Design review of a minibinder against a SnoaL-like domain protein

The target was the SnoaL-like domain protein from Gimesia aquarii.

Target sequence: MTNRDLTLCFIERFCAGDVEGLVSILAENLQFRGPFHQFESREGYLTCLRHDPPVPSQFQVVSITESEDQVAVFFEYQKSNESVLIAQLFKCFDNQITEILLVFDGRGFVPD

Starting binder sequence: SEEEVARRVRRLLRKLRRFAREFNSSRLLYILRANRRAARRNPGSRRRVLRTLQLLAFLTGVGEGPDEDDEEDEDDEDD

Predicted complex (target, then binder):
Amino acid sequence: MTNRDLTLCFIERFCAGDVEGLVSILAENLQFRGPFHQFESREGYLTCLRHDPPVPSQFQVVSITESEDQVAVFFEYQKSNESVLIAQLFKCFDNQITEILLVFDGRGFVPD
Amino acid sequence: SEEEVARRVRRLLRKLRRFAREFNSSRLLYILRANRRAARRNPGSRRRVLRTLQLLAFLTGVGEGPDEDDEEDEDDEDD
């Protein structure tokens, strides 16, 4: 499985709410960093998701760029008649994701 | 219905505030307080607030499912 395929699998399973489907593709020492929170292990990341799994959602890939052990994915998360652009940078090793950096545009989250 | 929208807003605010406290995310807490104030001041804004909270739930991995009613803690703060 290519690194590109691995990261698409992650996004598909996450957006489907398939938390247990993430176990095999995430490294035990997963490093996750996002604007609101971070995790230093797969267990930490998955424990959060297992408690209250994401609601199945639609997404549309805008771009995927792969170089060496990294994959940058830009996708739109669609809700009702709105969408937001999300970027994730993945680092992959041995058919597993070892690092995730989550970035998104937060300007619309604060009213006024 | 407007009652359903209000109920979903309250539910998501509870769930997301619990998440933000667990991870000490002051940035998320600030966003949630601003949205709660907007929904209280202007009932017409509740649908927009709901959409924002649903996006935040997706980004944090928080579900929209039913939650226990005993999680009401700090929602009574006003500006």

Every structure and binding outcome described here was a computer prediction, and none was measured experimentally.

The first mutant carried K15R, I31D and V62A. In the starting design, which served as the template, Lys15 in helix 1 formed a salt bridge with target Asp52, Ile31 in helix 2 lay against target Phe36 and Phe109, and the loop residue Val62 grazed Asp52. The mutant scored far below the template and could not be placed reliably on the target. A carboxylate between two aromatic rings was the likeliest cause, although I31D was never tested alone.

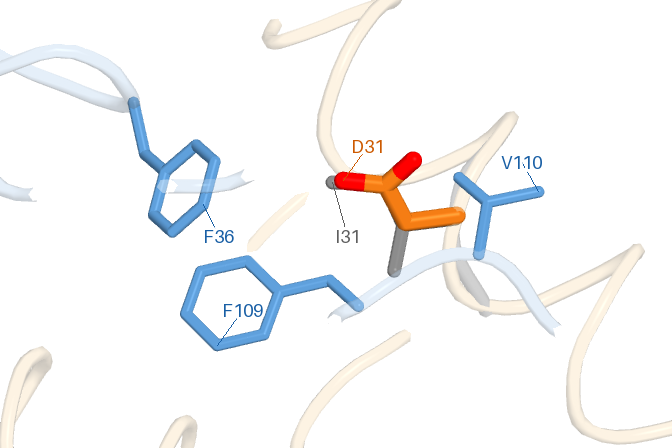
I31D overlaid on the template's pose near target Phe36, Phe109 and Val110, with the old side chain gray, the new one orange and target residues blue. Only one of the repeated predictions is pictured each time, with dashes for its possible hydrogen bonds; the description keeps to bonds found in a majority of the models.

A38Q lengthened a helix 2 side chain that touched target Pro111. The mutation was predicted to be tolerated, but it brought no gain and was not kept. Gln38 met the same proline, so its extra length and amide apparently added little.

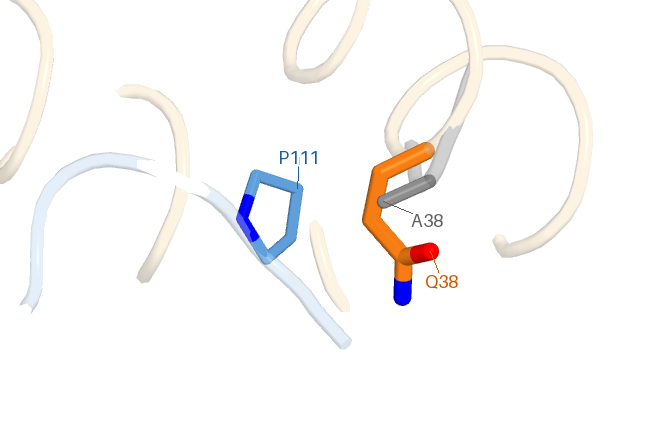
A38Q beside target Pro111.

L55M, L56F and E64D were made together. In helix 3, Leu55 contacted target Tyr77, Val84 and Phe109, and Leu56 contacted target Phe36 and Phe109, while Glu64 in the following loop brushed target Val55. This mutant ranked lower than the template. With no dependable pose to inspect, crowding of the target's rings by the larger Phe56 was only one possible explanation.

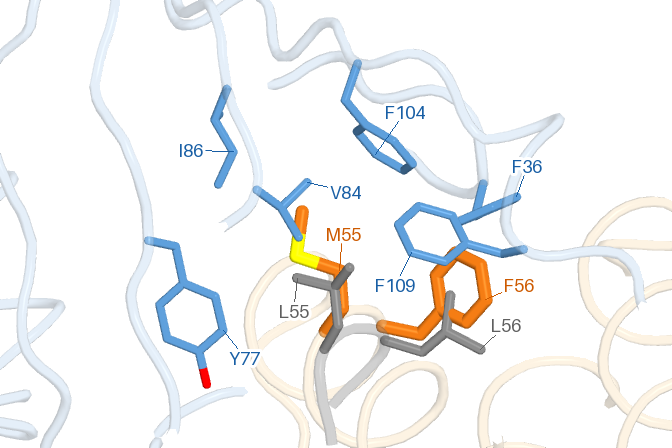
L55M and L56F among target Phe36, Tyr77, Val84, Ile86, Phe104 and Phe109.

E64W put a large aromatic group in place of the loop glutamate that skimmed target Val55. It scored below the template. Trp64 lay along target Pro53, Pro54 and Val55, and its backbone hydrogen bonded to target Asp52. These added contacts did not explain the decline.

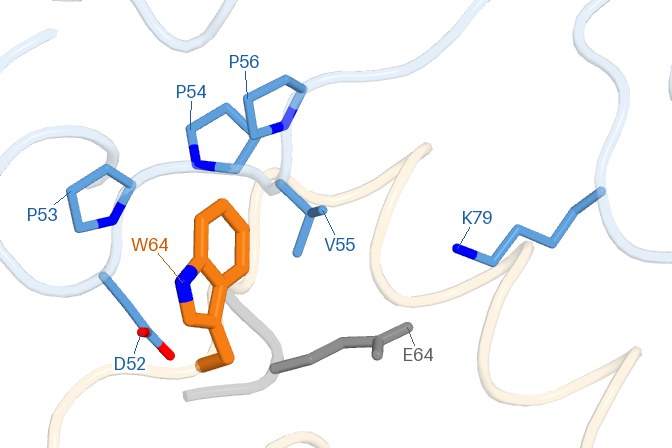
E64W with target Asp52, Pro53, Pro54, Val55, Pro56 and Lys79.

The next mutant combined N35L, F58I and G61S. Asn35 in helix 2 hydrogen bonded to the backbone of target Phe109 and touched Pro111. Phe58 in helix 3 sat in a pocket of target Phe14, Cys15, Ser57, Phe75, Tyr77 and Ile86, and loop residue Gly61 lightly touched target Phe14, Leu49 and Asp52 through Pro54. The combination was predicted to be damaging, and its binding mode was uncertain. Leucine cannot make asparagine's side-chain hydrogen bonds, but any of the mutations could have been responsible.

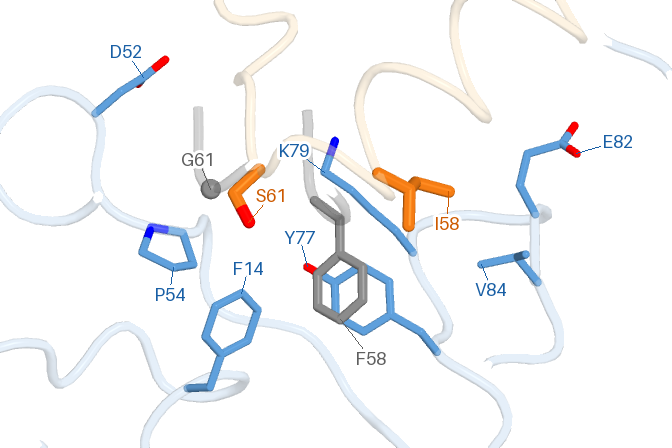
F58I and G61S with target Phe14, Asp52, Pro54, Tyr77, Lys79, Glu82 and Val84.

D78E altered the binder's acidic tail, where Asp78 had no lasting contact with the target. The mutant ranked level with the template, which was retained. Glu78 found no steady partner either, consistent with a conservative change away from the interface.

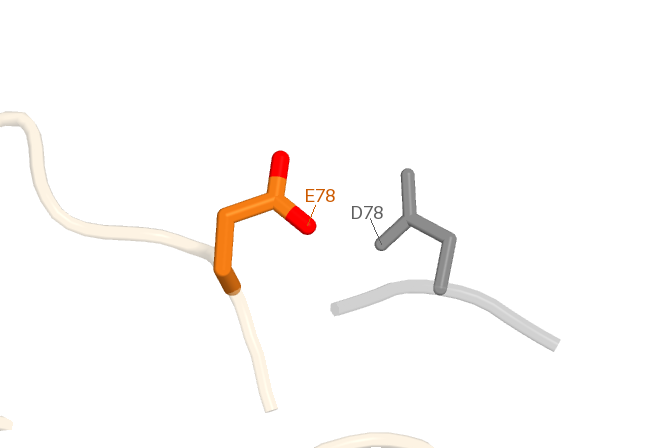
D78E, with the old binder overlaid on the new pose and no target residue near enough to draw.

R51H, L56F and G63Y followed. Arg51 in helix 3 formed a salt bridge with target Glu82, Leu56 rested on target Phe36 and Phe109, and the backbone of loop residue Gly63 hydrogen bonded to target Asp52. The mutant ranked far lower, and no credible complex emerged. Histidine probably gave up the salt bridge, and tyrosine may have disfavored a loop conformation open to glycine. L56F had now appeared in two poorer mutants, but never by itself.

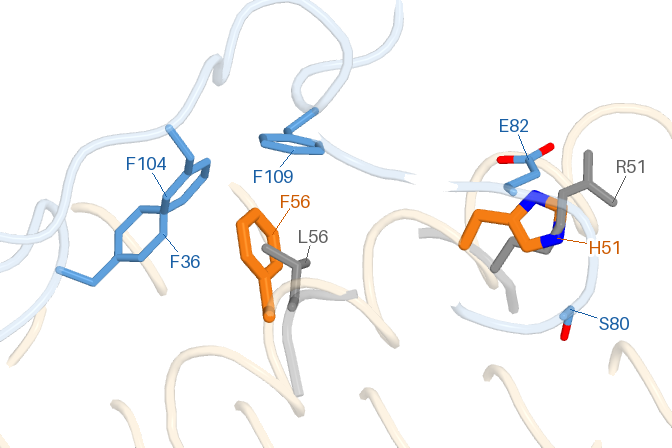
L56F and R51H near target Phe36, Ser80, Glu82, Phe104 and Phe109.

L55M was then made alone, replacing the leucine that lay against target Tyr77, Val84 and Phe109. It scored above the starting design and became the template. Met55 kept Tyr77 and Phe109 and exchanged Val84 for target Lys79, Glu82 and Ser83, suggesting that a longer side chain covered these strands better. The earlier decline with L55M therefore probably involved L56F or E64D.

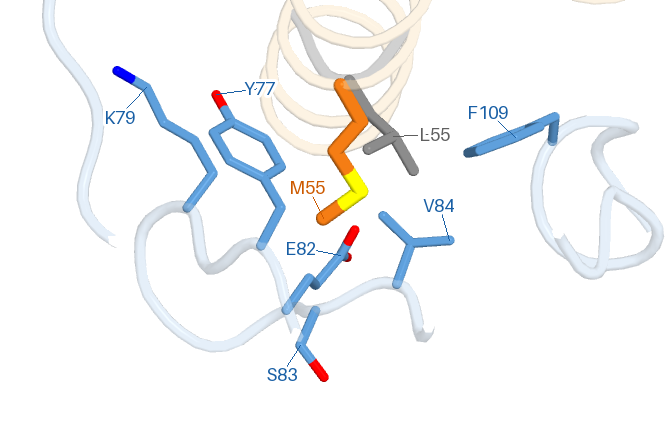
L55M with target Tyr77, Lys79, Glu82, Ser83, Val84 and Phe109.

On the Met55 template, F58L removed the ring that touched target Phe14, Cys15, Ser57, Phe75, Tyr77 and Ile86. The mutant scored about the same and was not adopted. Leu58 reached only Ser57 and Tyr77, while binder Met55 moved from Tyr77 to target Val84 and binder Leu59 picked up Tyr77. Repacking by these neighbors may have compensated for the smaller side chain.

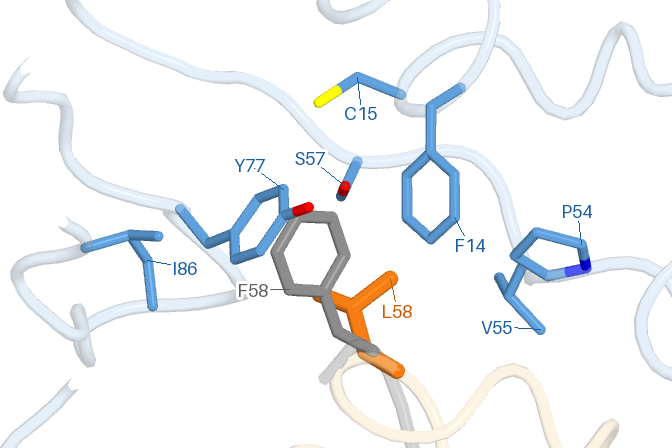
F58L with target Phe14, Cys15, Pro54, Val55, Ser57, Tyr77 and Ile86.

F19M replaced a helix 1 ring that leaned on target His37 and Cys48. It was predicted to be tolerated, without enough benefit to change the template. Met19 held only His37. Elsewhere, binder Phe23 lost Cys48 and binder Ser25 lost its hydrogen bond to the backbone of target Phe36, losses perhaps offset by a new hydrogen bond from the backbone of binder Thr60 to His37.

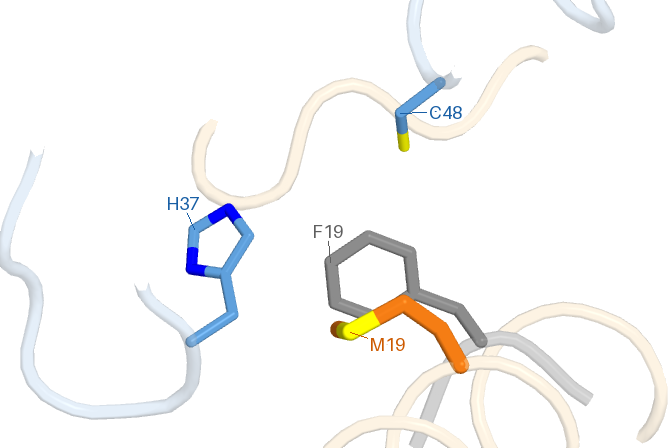
F19M beside target His37 and Cys48.

F19V, N35S and M55W changed all three helices. Phe19 had contacted target His37 and Cys48, Asn35 the target's Phe109 backbone and Pro111, and Met55 target Tyr77, Lys79, Glu82, Ser83 and Phe109. Together the mutations were predicted to be severely damaging, and the binder's placement was unresolved. Val19 and Ser35 may have been too short to reach the old partners, though this mutant could not separate their effects from that of Trp55.

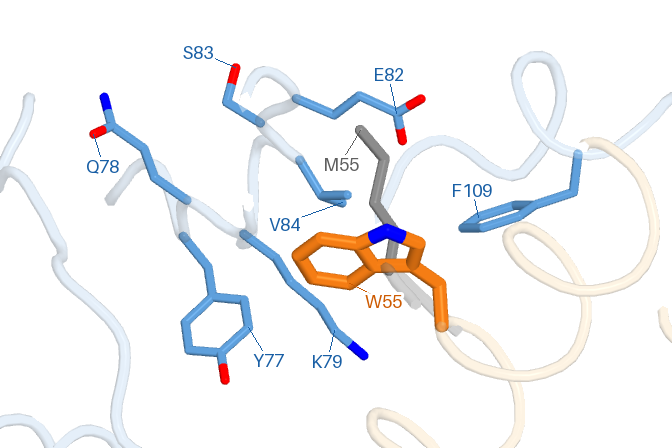
M55W near target Tyr77, Gln78, Lys79, Glu82, Ser83, Val84 and Phe109.

F58Y added a hydroxyl to the ring in the pocket around target Phe14, Ser57 and Tyr77. The mutant ranked lower than the template. Tyr58 lay against target Val55, Tyr77 and Lys79 and hydrogen bonded to the lysine, while binder Glu64 lost contact with Val55. The hydroxyl seemed to steer the ring out of a largely nonpolar pocket, at a cost the new bond did not repay.

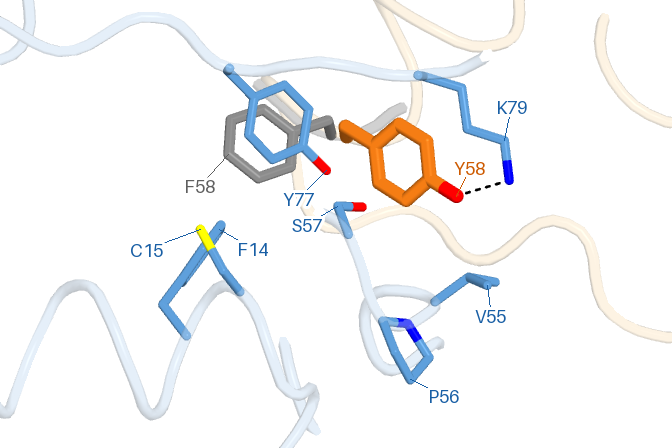
F58Y with target Phe14, Cys15, Val55, Pro56, Ser57, Tyr77 and Lys79.

F58M exchanged the same pocket-filling ring for a flexible chain, and it too scored below the template. Met58 touched only target Tyr77, and binder Glu64 again lost target Val55. Since leucine had been tolerated, loss of aromaticity was an unlikely explanation. Phenylalanine and leucine both reached target Ser57 whereas tyrosine and methionine did not, which suggested that the seating of the side chain mattered.

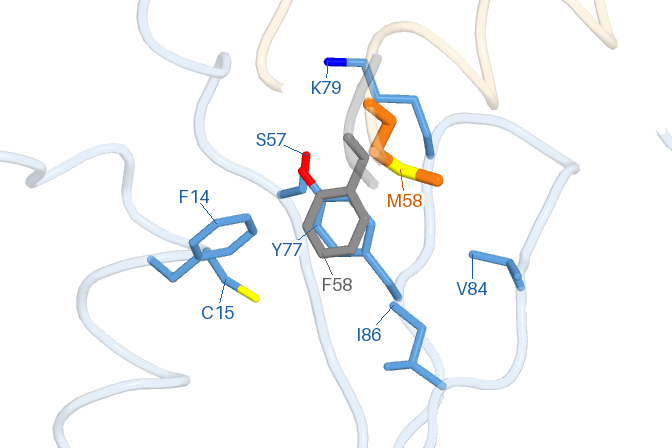
F58M with target Phe14, Cys15, Ser57, Tyr77, Lys79, Val84 and Ile86.

F23I changed a helix 1 residue that contacted target His37, Phe39 and Cys48. The mutation was predicted to be damaging. Ile23 retained only His37, probably because its short, branched side chain could not extend to Phe39 as a flat ring did.

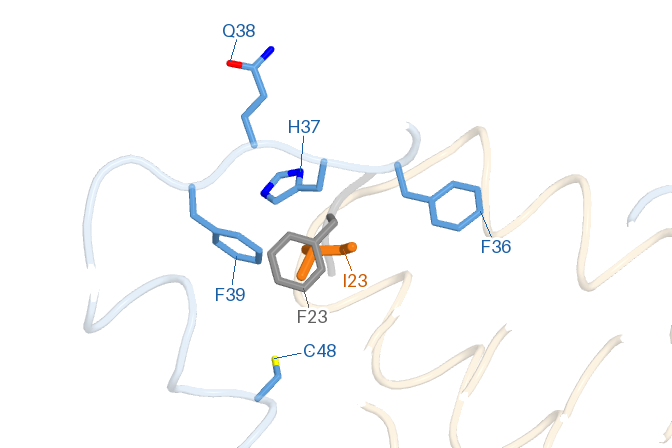
F23I near target Phe36, His37, Gln38, Phe39 and Cys48.

Another mutant joined K15R, A38E and M55W. Lys15 had paired with target Asp52, Ala38 had touched target Pro111, and Met55 had spanned target Tyr77, Lys79, Glu82, Ser83 and Phe109. The ranking was essentially unchanged, so the template stayed. Arg15 and Glu38 kept the old partners, while Trp55 added target Val84 and a hydrogen bond to Glu82. Nearby helix 3 contacts shifted, and gains and losses may have cancelled.

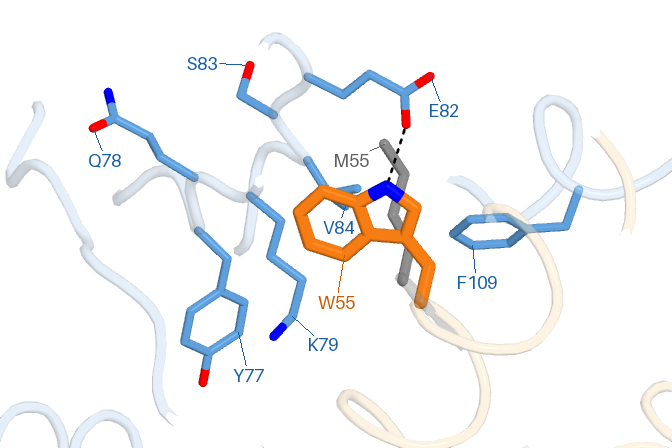
M55W among target Tyr77, Gln78, Lys79, Glu82, Ser83, Val84 and Phe109.

M55W by itself replaced the methionine lying between target Phe109 and the strands bearing Tyr77 and Glu82. It was predicted to be advantageous, and this mutant became the template. Trp55 kept methionine's partners, added target Gln78 and Val84, and hydrogen bonded to Glu82. The broad indole plausibly suited this surface well enough to outweigh lost packing between binder Arg51 and Glu82 and between binder Gln54 and target Lys79. By comparison, K15R, A38E or both had apparently masked the benefit.

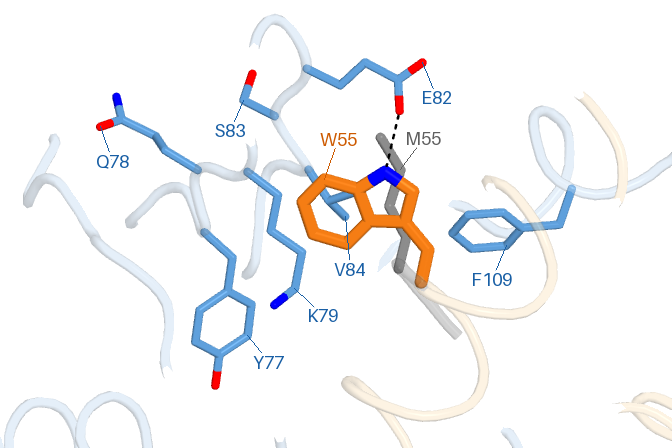
M55W against target Tyr77, Gln78, Lys79, Glu82, Ser83, Val84 and Phe109.

R27P, R51W and L59I were introduced into the Trp55 template. Arg27 in helix 2 hydrogen bonded to the backbone of target Pro35 and touched Phe36, Arg51 paired with target Glu82, and Leu59 in helix 3 met target Tyr77, Phe104 and Phe109. The mutant scored far below the template. Pro27 kept Phe36 without the hydrogen bond, Trp51 lay on target Glu82, Val84 and Phe109, and Ile59 touched Phe36 and Phe104. Binder Trp55 lost Glu82, which now paired with binder Arg48. Proline may have strained its helix and Trp51 may have crowded Trp55, but neither effect was isolated.

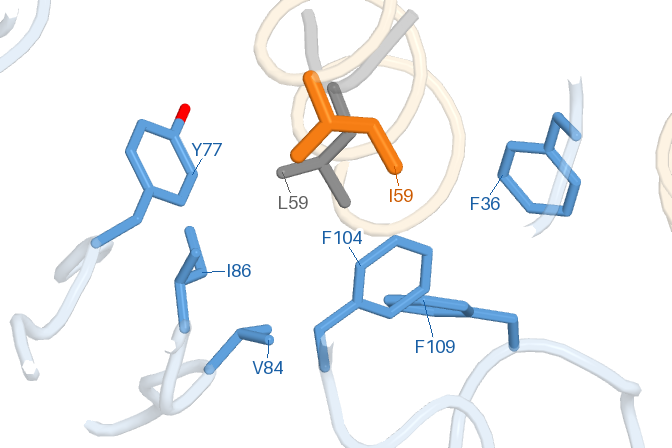
L59I with target Phe36, Tyr77, Val84, Ile86, Phe104 and Phe109.

F23Y, N35L and R48W came next. Phe23 rested on target His37, Phe39 and Cys48, Asn35 bonded to the backbone of target Phe109, and both Asn35 and Arg48 in helix 3 touched target Pro111. This combination ranked far lower and gave no trustworthy pose. Every mutant lacking Asn35 had fared poorly, hinting that its hydrogen bond mattered, although other mutations were always present.

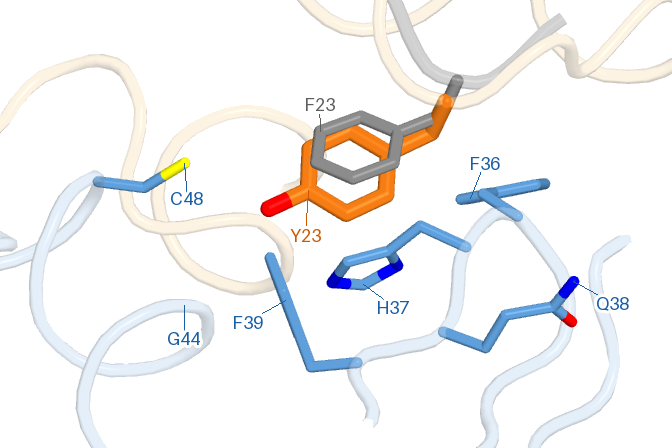
F23Y overlaid on the template's pose near target Phe36, His37, Gln38, Phe39, Gly44 and Cys48.

F23H, F58L and L59I were also combined. In the template, Phe23 touched target His37, Phe39 and Cys48, Phe58 touched target Phe14, Pro54, Ser57, Tyr77 and Lys79, and Leu59 touched target Tyr77, Phe104 and Phe109. The mutant ranked higher, and all three mutations were kept. His23 held His37 and Phe39, Leu58 held Ser57 and Tyr77, and Ile59 traded Tyr77 for target Ile86, while binder Tyr30 lost target Val110. Helix 3 may have fitted more comfortably, but the contacts did not clearly explain the gain, and no single mutation could be credited.

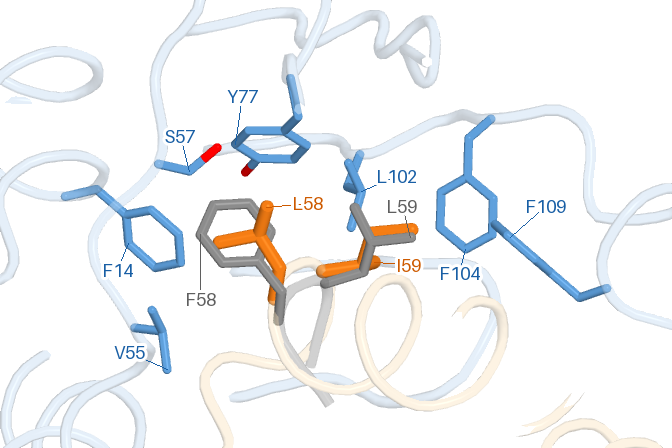
F58L and L59I with target Phe14, Val55, Ser57, Tyr77, Leu102, Phe104 and Phe109.

That mutant was the best design overall. It differed from the start by F23H, L55W, F58L and L59I, scored far above it, and had a confidently predicted interface.

Final binder sequence: SEEEVARRVRRLLRKLRRFAREHNSSRLLYILRANRRAARRNPGSRRRVLRTLQWLALITGVGEGPDEDDEEDEDDEDD

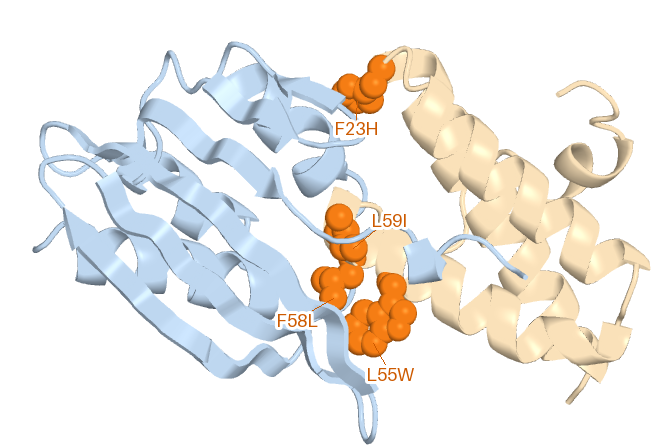
The whole final complex, with the target pale blue, the binder pale orange and the side chains that differ from the start as orange spheres.

Taken together, the predictions favored a binder that covered target Phe36 and Phe109 with nonpolar side chains, supplied by Leu28, Ile31, Leu56 and Ile59. The clearest gains came at binder position 55, where methionine improved on leucine, and tryptophan on methionine, across the target strands carrying Tyr77 through Val84. Binder position 58 accepted phenylalanine or leucine seated against target Ser57 and Tyr77, and position 23 did best with phenylalanine or histidine reaching both target His37 and Phe39.

Around this core, the favored designs preserved salt bridges from binder Lys15 to target Asp52 and from binder Arg51 to target Glu82. They also kept hydrogen bonds from binder Ser25, Arg27 and Asn35 to the target's backbone, and from the backbone of binder Gly63 to Asp52. Single mutations at binder positions 19, 38 and 78 made little difference.

The predictions disfavored tyrosine or methionine at binder position 58, isoleucine at 23 and tryptophan at 64, even where these brought new contacts. Less certainly, because the evidence came from combined mutations, they argued against a charge at 31, a ring at 56, proline at 27 and the replacement of Asn35, Arg51 or Gly63.